# Reshaping a Nanobody Against a Charged Face of a NUDIX Hydrolase

A single tryptophan gives this binding site its broadest aromatic surface. It lies on a strand of a NUDIX hydrolase from Deinococcus, and much of the site around it is charged: a helix carrying three glutamates and an arginine, an arginine on a strand, a lysine near the chain's start, and a loop with two neighboring aspartates. A binder here has to satisfy both greasy and charged neighbors.

Target, the NUDIX hydrolase: MKPMRNIVLGIVEHHGKILVYQSTSPDTGVSFCRPLGGGIEHGEYADQALKREFLEELGTEIEVLENLGVIEEVFLWNGELAHQVFFLYRIRLLDPQFYSDNHFPVLDDSITALWKPLKDFHRGERLVPTGLLERISACGEAEPVLSPDQS

Starting binder, a nanobody: QVQLVESGGGLVQAGDSLRLACAASGITSSIRKMGWFRQAPGKEREYIARISWKSGKAYYADSVKGRYTISRDNAKNTAYLQMNSLKPEDTANYYCAASFDPMAKYLIADYDYWGQGTQVTVSS

Folding the sequences together gives this model.
Amino acid sequence: MKPMRNIVLGIVEHHGKILVYQSTSPDTGVSFCRPLGGGIEHGEYADQALKREFLEELGTEIEVLENLGVIEEVFLWNGELAHQVFFLYRIRLLDPQFYSDNHFPVLDDSITALWKPLKDFHRGERLVPTGLLERISACGEAEPVLSPDQS
Amino acid sequence: QVQLVESGGGLVQAGDSLRLACAASGITSSIRKMGWFRQAPGKEREYIARISWKSGKAYYADSVKGRYTISRDNAKNTAYLQMNSLKPEDTANYYCAASFDPMAKYLIADYDYWGQGTQVTVSS
Repeated sequence: MKPMRNIVLGIVEHHGKILVYQSTSPDTGVSFCRPLGGGIEHGEYADQALKREFLEELGTEIEVLENLGVIEEVFLWNGELAHQVFFLYRIRLLDPQFYSDNHFPVLDDSITALWKPLKDFHRGERLVPTGLLERISACGEAEPVLSPDQS
Repeated sequence: QVQLVESGGGLVQAGDSLRLACAASGITSSIRKMGWFRQAPGKEREYIARISWKSGKAYYADSVKGRYTISRDNAKNTAYLQMNSLKPEDTANYYCAASFDPMAKYLIADYDYWGQGTQVTVSS
């Protein structure tokens, strides 16, 4: 029996792209992208887990910009039901090196992170969890972020 | 489905070495991570190590860092745990685990399949 998973994801947006990794469904063979993040530990708040995950994955501190809410998914993964709860945050990476290259391996070396144009997902490429693209777009339009003038 | 079978456990003296193996069978092409956990009597299952199946890069819990080495043989679908300088506190049932999530790390919930465990007993 697969355990239920509580996962936090960090949505990093830069010049119309978001930071994701690409994988393939074992059931369908279809490629999909997902933002970076990982499992929430027992006793850990989701934003604490996100800060820890980015230190572990990229070695960078982050700034949480916006809580984008929660998405729940139940789906088939390798022939078995998976049940995942995704806690979503818009964030900024504090180490500028990650904004220079279009792709780079994570420190675990398990995946390659890449900057993916949001327009690719609007054109039909798969972004998971389902509903994430709408969350990114709605908040970006409805809730302006007041940035420092020193851009 | 994936089945995992651990082997190599036993009774050893403090300071000895042991090598555990975890053979995976079934639909193994989806495996992205393999890990080792252990459970001492009266305690919760504890993360020890993991290996990224594609790259072979390994990570360790602080409690075993420097003493344990995880490795894998992709041709045999087998992960190994070399345990050196064993201490009585390493006594536990050792479990192999596999995940289809390339981002799996050290949480029990990160892992999809589990072996039945192999006992390691370290006497003083």

Residues are numbered sequentially along each chain, so nanobody positions may differ from standard antibody schemes. Every structure and outcome below was computed by a prediction model; none has been tested in the laboratory.

The tryptophan is target Trp77, and the nanobody's Phe100 rested against it. Most of the other contacts also came from CDR3, the longest binding loop. There, Lys105 faced target Glu53, Glu56 and Glu57, while Asp101 and Asp110 paired with target Arg5, and Asp112 with target Lys2. CDR1 and CDR2 covered the loop around target Asp108. Each variant below is compared with the working design, the best found up to that point.

## Serine 55 to threonine

Changing serine 55 to threonine, in CDR2, gave a variant that scored below the working design. Ser55 had rested against target Asp109; Thr55 only grazed target Ser110. Nearby, the nanobody's Lys57 lost its hydrogen bond to the backbone of target Leu107. Threonine is slightly bulkier than serine, and the extra size may have disturbed this contact. The serine stayed.

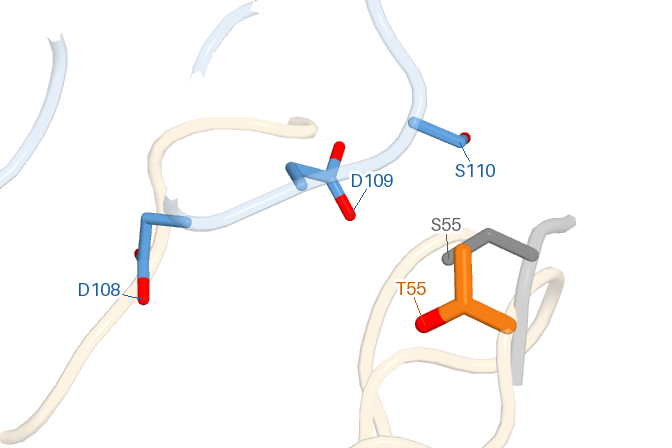
Serine 55 to threonine, with target Asp108, Asp109 and Ser110; the old side chain is gray, the new one orange and the target blue. The close-ups each come from a single predicted structure, whose polar contacts are dashed; the description keeps to bonds found in a majority of the models.

## Serine 30 to alanine, lysine 57 to tyrosine, aspartate 110 to isoleucine

This triple variant, spread over all three CDRs, was predicted to impair binding severely, and the model could not place it with confidence. Before the change, Ser30 made only slight contact with target Pro26, Lys57 bonded to the backbone of target Leu107 and lay against Asp108, and Asp110 formed a salt bridge with target Arg5. Isoleucine has no charge to offer an arginine, which may have contributed, but the three effects cannot be separated. None was kept.

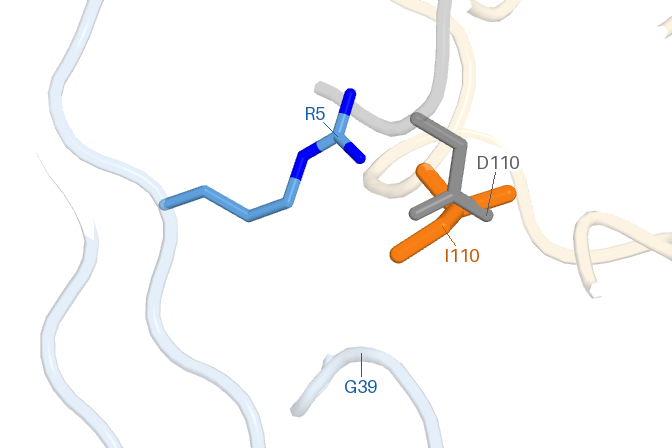
Aspartate 110 to isoleucine, with target Arg5 and Gly39.

## Phenylalanine 100 to valine

With phenylalanine 100 in CDR3 changed to valine, computed binding went down. Phe100 had lain against target Trp77. Val100 still reached Trp77 and also touched Asn78, while the nanobody's Tyr59 gained a hydrogen bond to target Asp108. The contact list therefore does not show an obvious loss. A likely reason is that valine is smaller and not aromatic, so it offers tryptophan less surface. Phe100 remained.

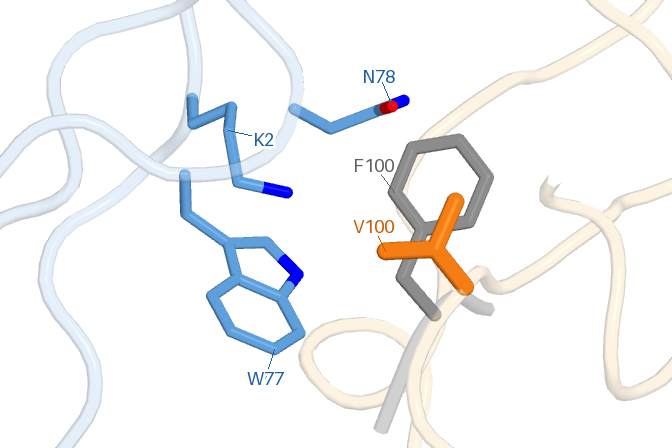
Phenylalanine 100 to valine, with target Lys2, Trp77 and Asn78.

## Lysine 57 to valine, tyrosine 106 to arginine, alanine 109 to glycine

Made together, one in CDR2 and two in CDR3, these substitutions scored above the working design, and all three were carried forward.

Lys57 had bonded to the backbone of target Leu107 and rested on Asp108; Val57 held no steady contact. Tyr106 had hydrogen-bonded to target Glu41, Arg52 and Glu56. Arg106 instead formed salt bridges with Glu41 and Glu56, though it also sat near the like-charged Arg52. Ala109 had touched target Pro3 and used its backbone to bond to Arg5; Gly109's backbone bonded to both Lys2 and Arg5. Elsewhere, Tyr59 lost a bond to the backbone of Asp108.

A positive side chain between two glutamates is a plausible source of the gain, but no variant isolated it.

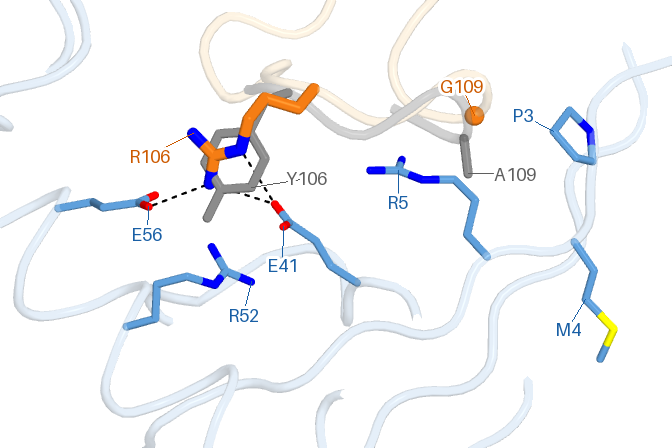
Tyrosine 106 to arginine and alanine 109 to glycine, with target Pro3, Met4, Arg5, Glu41, Arg52 and Glu56.

## Tyrosine 59 to arginine, arginine 106 to leucine, aspartate 112 to glutamate

Computed binding went down sharply for this combination, and no reliable placement emerged. In the working design, Tyr59 of CDR2 bonded to and lay against target Asp108, Arg106 bridged target Glu41 and Glu56, and Asp112 paired with target Lys2. Leucine cannot replace arginine's charge beside two glutamates, which may be part of the problem; the other two substitutions could equally have contributed. All three were dropped.

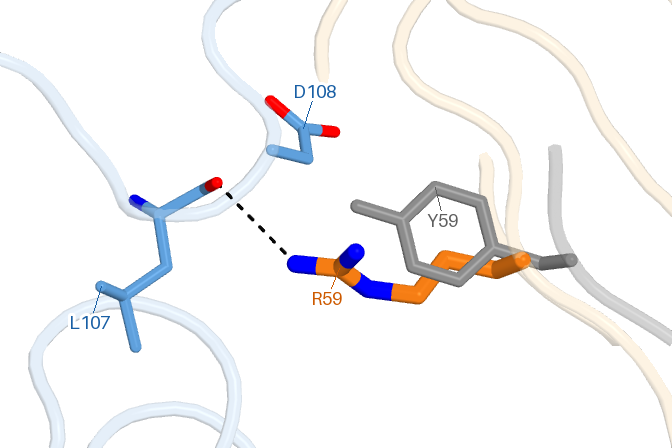
Tyrosine 59 to arginine, with target Leu107 and Asp108.

## Proline 102 to glycine, aspartate 110 to glutamate, tyrosine 113 to glutamate

This CDR3 variant scored far below the working design, again without a trustworthy pose. Pro102 had rested on target Ile111, Asp110 had paired with target Arg5, and Tyr113 had both bonded to and lain against target Asn78. Glycine has no side chain to cover an isoleucine, and glutamate lacks tyrosine's aromatic ring. Either loss might matter, but the bundle does not say which did. The earlier residues stayed.

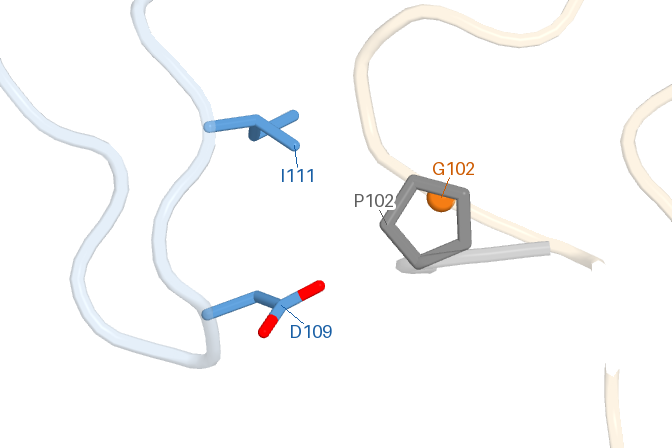
Proline 102 to glycine, laid onto the earlier design's pose, with target Asp109 and Ile111.

## Lysine 105 to tyrosine

Replacing lysine 105, in CDR3, with tyrosine was predicted to impair binding badly, and the model lost its confident placement. Lys105 had formed salt bridges with target Glu53, Glu56 and Glu57, despite lying near the like-charged Arg52. This was a single substitution, so the drop belongs to it. The likely reason is simple: tyrosine carries no positive charge to balance three glutamates. The lysine was retained.

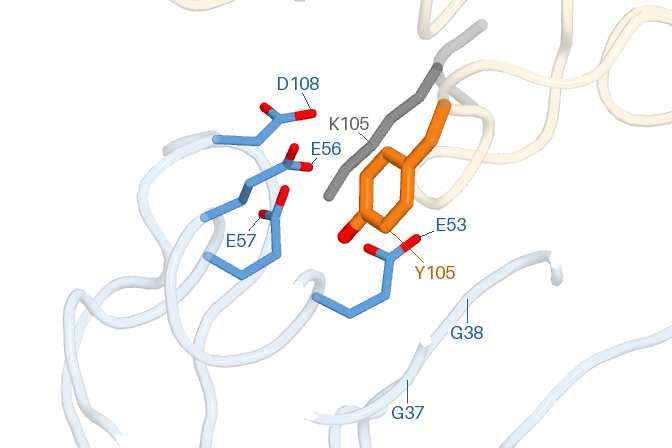
Lysine 105 to tyrosine, with target Gly37, Gly38, Glu53, Glu56, Glu57 and Asp108.

## Aspartate 112 to serine

Serine in place of aspartate 112, in CDR3, left the variant below the working design. Asp112 had made a salt bridge with target Lys2; Ser112 still reached that lysine, but through a hydrogen bond alone. The loss of negative charge opposite a positive residue probably accounts for the decline. Asp112 was kept.

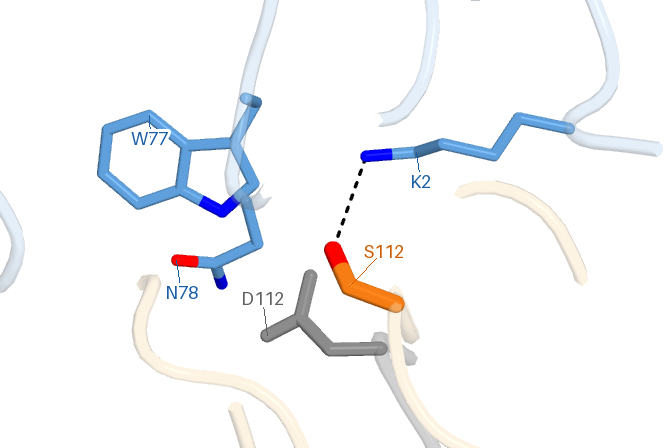
Aspartate 112 to serine, with target Lys2, Trp77 and Asn78.

## Arginine 106 to valine, glycine 109 to arginine, aspartate 112 to alanine

These three CDR3 substitutions together took computed binding down by a large margin, with no dependable pose. They replaced Arg106, which paired with target Glu41 and Glu56; Gly109, whose backbone bonded to target Lys2 and Arg5; and Asp112, the partner of Lys2. Two charged partners disappeared, and a new arginine was placed close to target Lys2 and Arg5, where like charges would repel. Any of these could have hurt, and the variant does not rank them. None was adopted.

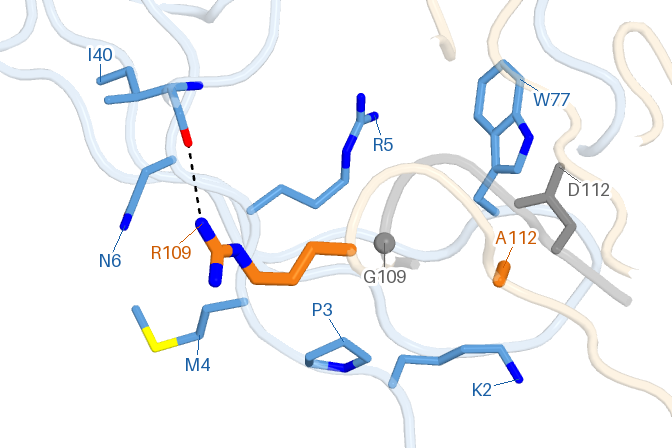
Glycine 109 to arginine and aspartate 112 to alanine, with target Lys2, Pro3, Met4, Arg5, Asn6, Ile40 and Trp77.

## Serine 52 to alanine

Changing serine 52, in CDR2, to alanine was predicted to improve binding, and the substitution joined the working design. By this stage Ser52 made only light contact with target Asp108 and Asp109, whereas Ala52 rested against Asp108. Around it, Ser55 gained a hydrogen bond to the backbone of Asp108, Val57 settled on Asp108, and Pro102 met target Ser110. The nanobody's Arg50 lost a salt bridge with Asp108. Since the serine's polar group had little to do here, giving it up may have cost little.

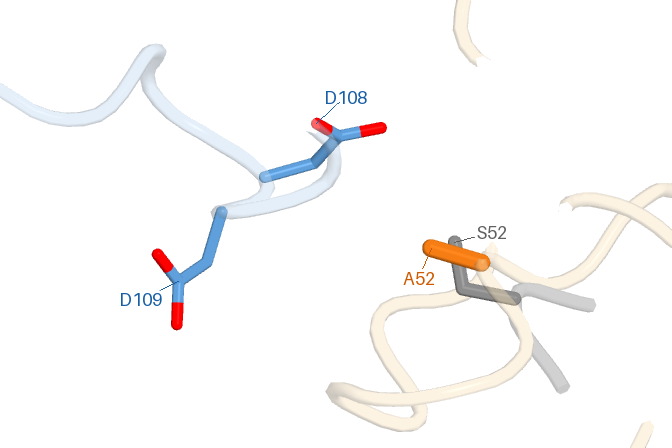
Serine 52 to alanine, with target Asp108 and Asp109.

## Methionine 103 to tyrosine

Tyrosine at position 103 of CDR3 scored far below the working design's methionine. Met103 had lain against target Tyr21, Glu57 and Ile111. Tyr103 touched all three and added Leu36, Gly37 and Leu107 of the target. By contacts alone this looks like an improvement, so the contacts do not explain the large drop. The methionine stayed.

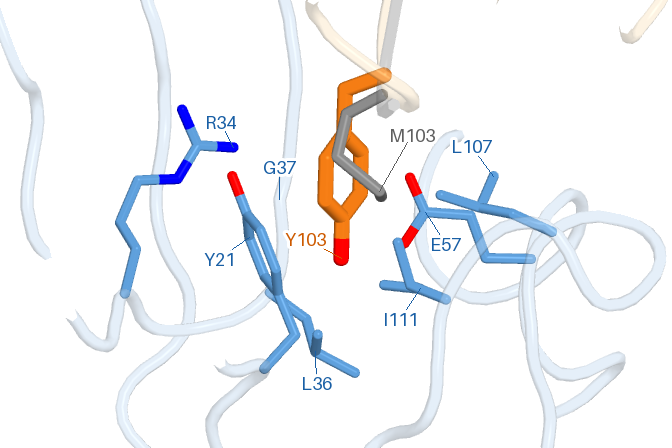
Methionine 103 to tyrosine, with target Tyr21, Arg34, Leu36, Gly37, Glu57, Leu107 and Ile111.

## Aspartate 112 to glycine

With glycine at position 112, computed binding went down. The salt bridge from Asp112 to target Lys2 shrank to a glancing touch. Glycine has neither charge nor side chain, so it probably leaves the lysine without a partner. Asp112 was kept.

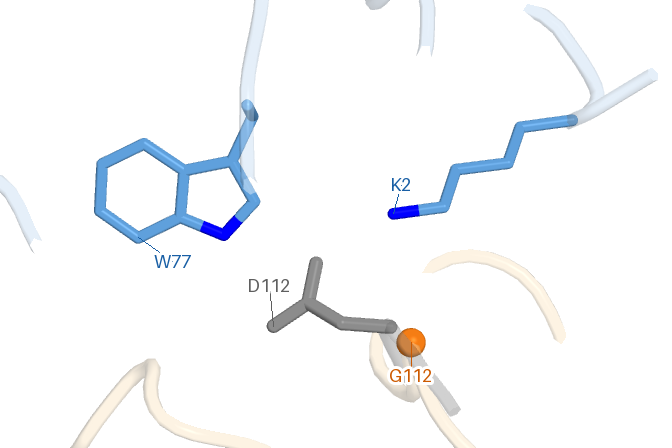
Aspartate 112 to glycine, with target Lys2 and Trp77.

## Arginine 32 to tyrosine

Tyrosine in place of arginine 32, in CDR1, scored above the working design and was carried forward. Arg32 had bonded to the backbone of target Ser110. Tyr32 instead bonded to target Ser23 and rested on Ile111. Elsewhere, Lys105 moved away from the like-charged Arg52 and lay against Glu56, though it lost its salt bridge there, and Pro102 lost its contact with Ser110. Tyrosine combines a polar group with an aromatic ring, which plausibly suits a serine beside a greasy isoleucine.

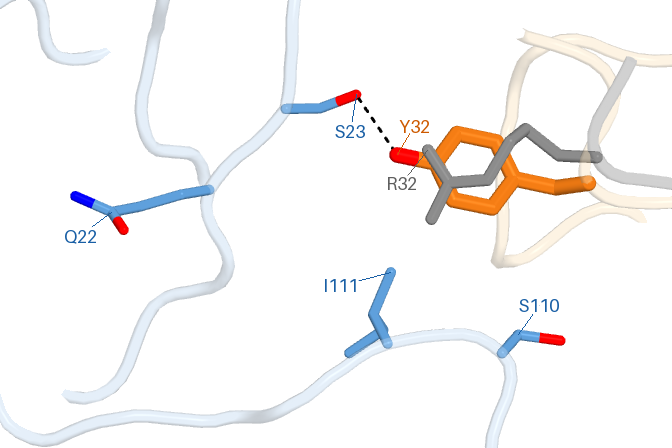
Arginine 32 to tyrosine, with target Gln22, Ser23, Ser110 and Ile111.

## Arginine 106 to lysine, aspartate 112 to glutamate, tyrosine 113 to valine

This CDR3 combination was predicted to impair binding. Lys106 kept a positive charge but only skimmed target Glu41, losing Arg106's salt bridges with Glu41 and Glu56. Glu112 kept a negative charge but lay against target Trp77 instead of pairing with Lys2. Val113 gave up Tyr113's hydrogen bond to target Asn78, although Phe100 gained contact with that asparagine. Losing the charge pairs is a reasonable explanation, but the share of each substitution is unknown. All three were set aside.

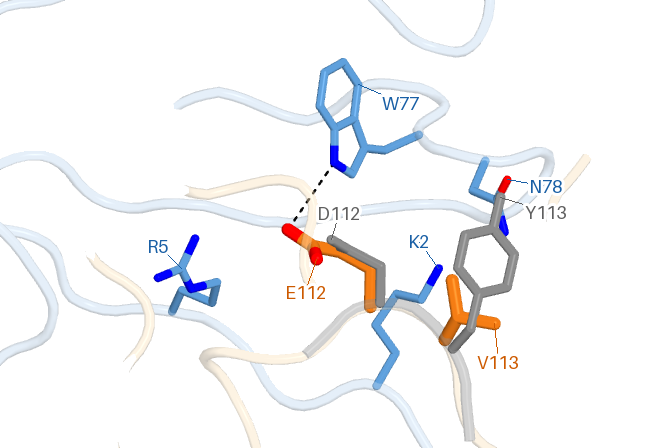
Aspartate 112 to glutamate and tyrosine 113 to valine, with target Lys2, Arg5, Trp77 and Asn78.

## Aspartate 101 to leucine

Leucine at position 101 of CDR3 sent computed binding down by a wide margin. Asp101 had formed salt bridges with target Arg5 and Arg34; Leu101 only grazed Arg5. Some contacts appeared elsewhere: Lys105 regained its salt bridge with Glu56, along with its closeness to Arg52, and Asp112 bonded to Trp77. They did not make up the difference. An uncharged side chain facing two arginines is the likely fault. The aspartate remained.

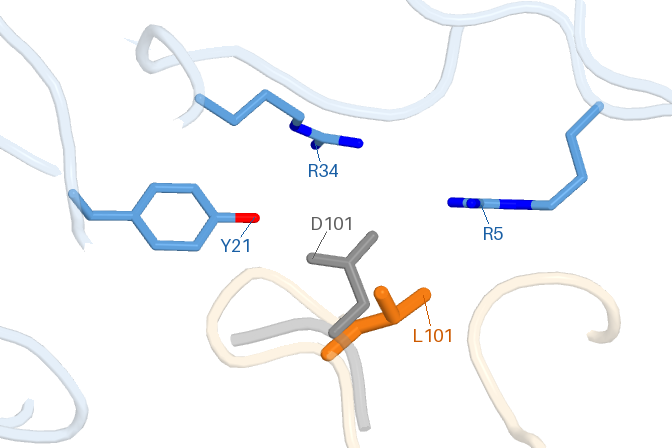
Aspartate 101 to leucine, with target Arg5, Tyr21 and Arg34.

## Aspartate 110 to serine

Serine at position 110 of CDR3 also scored far below the working design, and the model found no confident arrangement. Asp110 had formed a salt bridge with target Arg5. Serine is polar but uncharged, so the loss of that charge pair is the probable cause. Asp110 was retained.

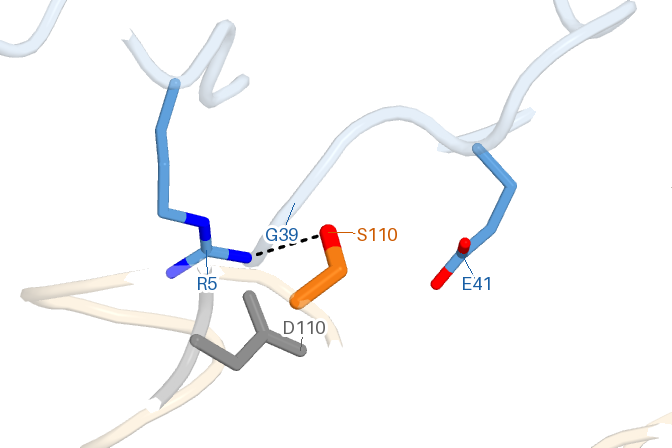
Aspartate 110 to serine, with target Arg5, Gly39 and Glu41.

## Tyrosine 111 to glutamate

Glutamate in place of tyrosine 111, in CDR3, was predicted to impair binding greatly, and the pose became unreliable. Tyr111's only listed contact was a hydrogen bond from its backbone to target Lys2, which a new side chain need not remove. The contacts therefore do not explain the result. The tyrosine was kept.

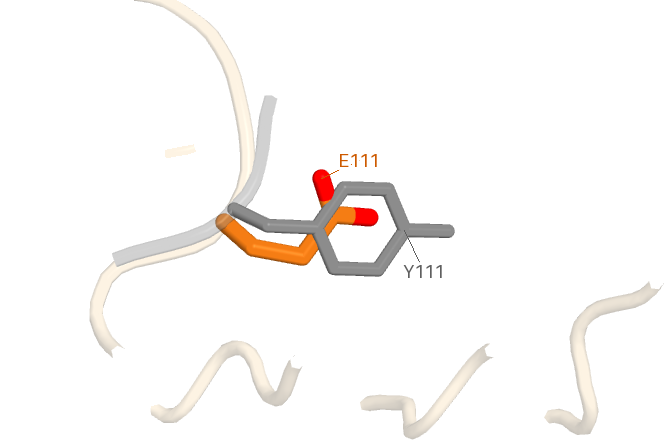
Tyrosine 111 to glutamate, laid onto the earlier design's pose, with no target residue close enough to be drawn.

## The best design overall

The best design was the one reached with tyrosine 32. It differed from the start by arginine 32 to tyrosine, serine 52 to alanine, lysine 57 to valine, tyrosine 106 to arginine and alanine 109 to glycine. It scored far above the start, and its predicted interface was confident.

Final binder: QVQLVESGGGLVQAGDSLRLACAASGITSSIYKMGWFRQAPGKEREYIARIAWKSGVAYYADSVKGRYTISRDNAKNTAYLQMNSLKPEDTANYYCAASFDPMAKRLIGDYDYWGQGTQVTVSS

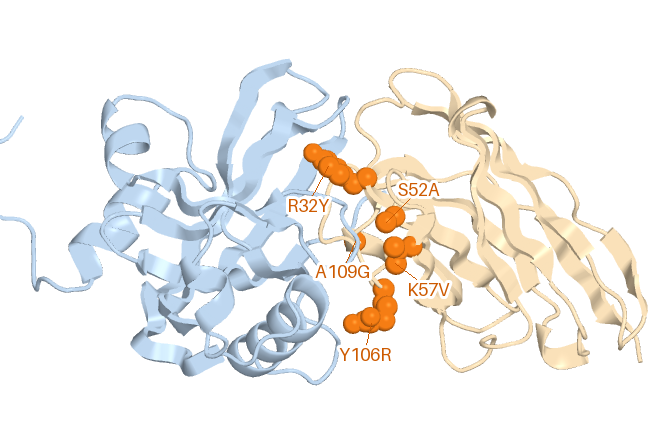
The whole final complex, with the target pale blue, the binder pale orange and the side chains that differ from the start shown as orange spheres.

## What this target wants from a binder

The predictions favored matching charge with opposite charge along CDR3. Position 105 needed a positive side chain for target Glu53, Glu56 and Glu57. Arginine at 106 appeared to suit Glu41 and Glu56, though it was only ever tested alongside other changes. Positions 101 and 110 needed a negative charge facing Arg5, and 101 also met Arg34. At 112, aspartate facing Lys2 outscored serine and glycine; glutamate appeared only in losing combinations, so its own effect is unclear.

Between these charges, the predictions favored a large aromatic at 100 against Trp77 and methionine at 103, the latter for reasons the contacts leave open. Tyrosine at 111 was also favored, again without a clear explanation. Pro102 and Tyr113 remained in the best design, but their individual value was never isolated.

Around the Asp108 loop, small residues fared well: alanine at 52 and serine at 55. Tyrosine at 32 served both Ser23 and Ile111. Valine at 57 and glycine at 109 arrived in a successful combination, so their separate worth is unproven.

What to avoid, on these predictions, is neutralizing the charged positions 101, 105, 110 and 112, shrinking the aromatic at 100, or adding bulk at 55. More contacts did not guarantee a better score, as tyrosine 103 showed.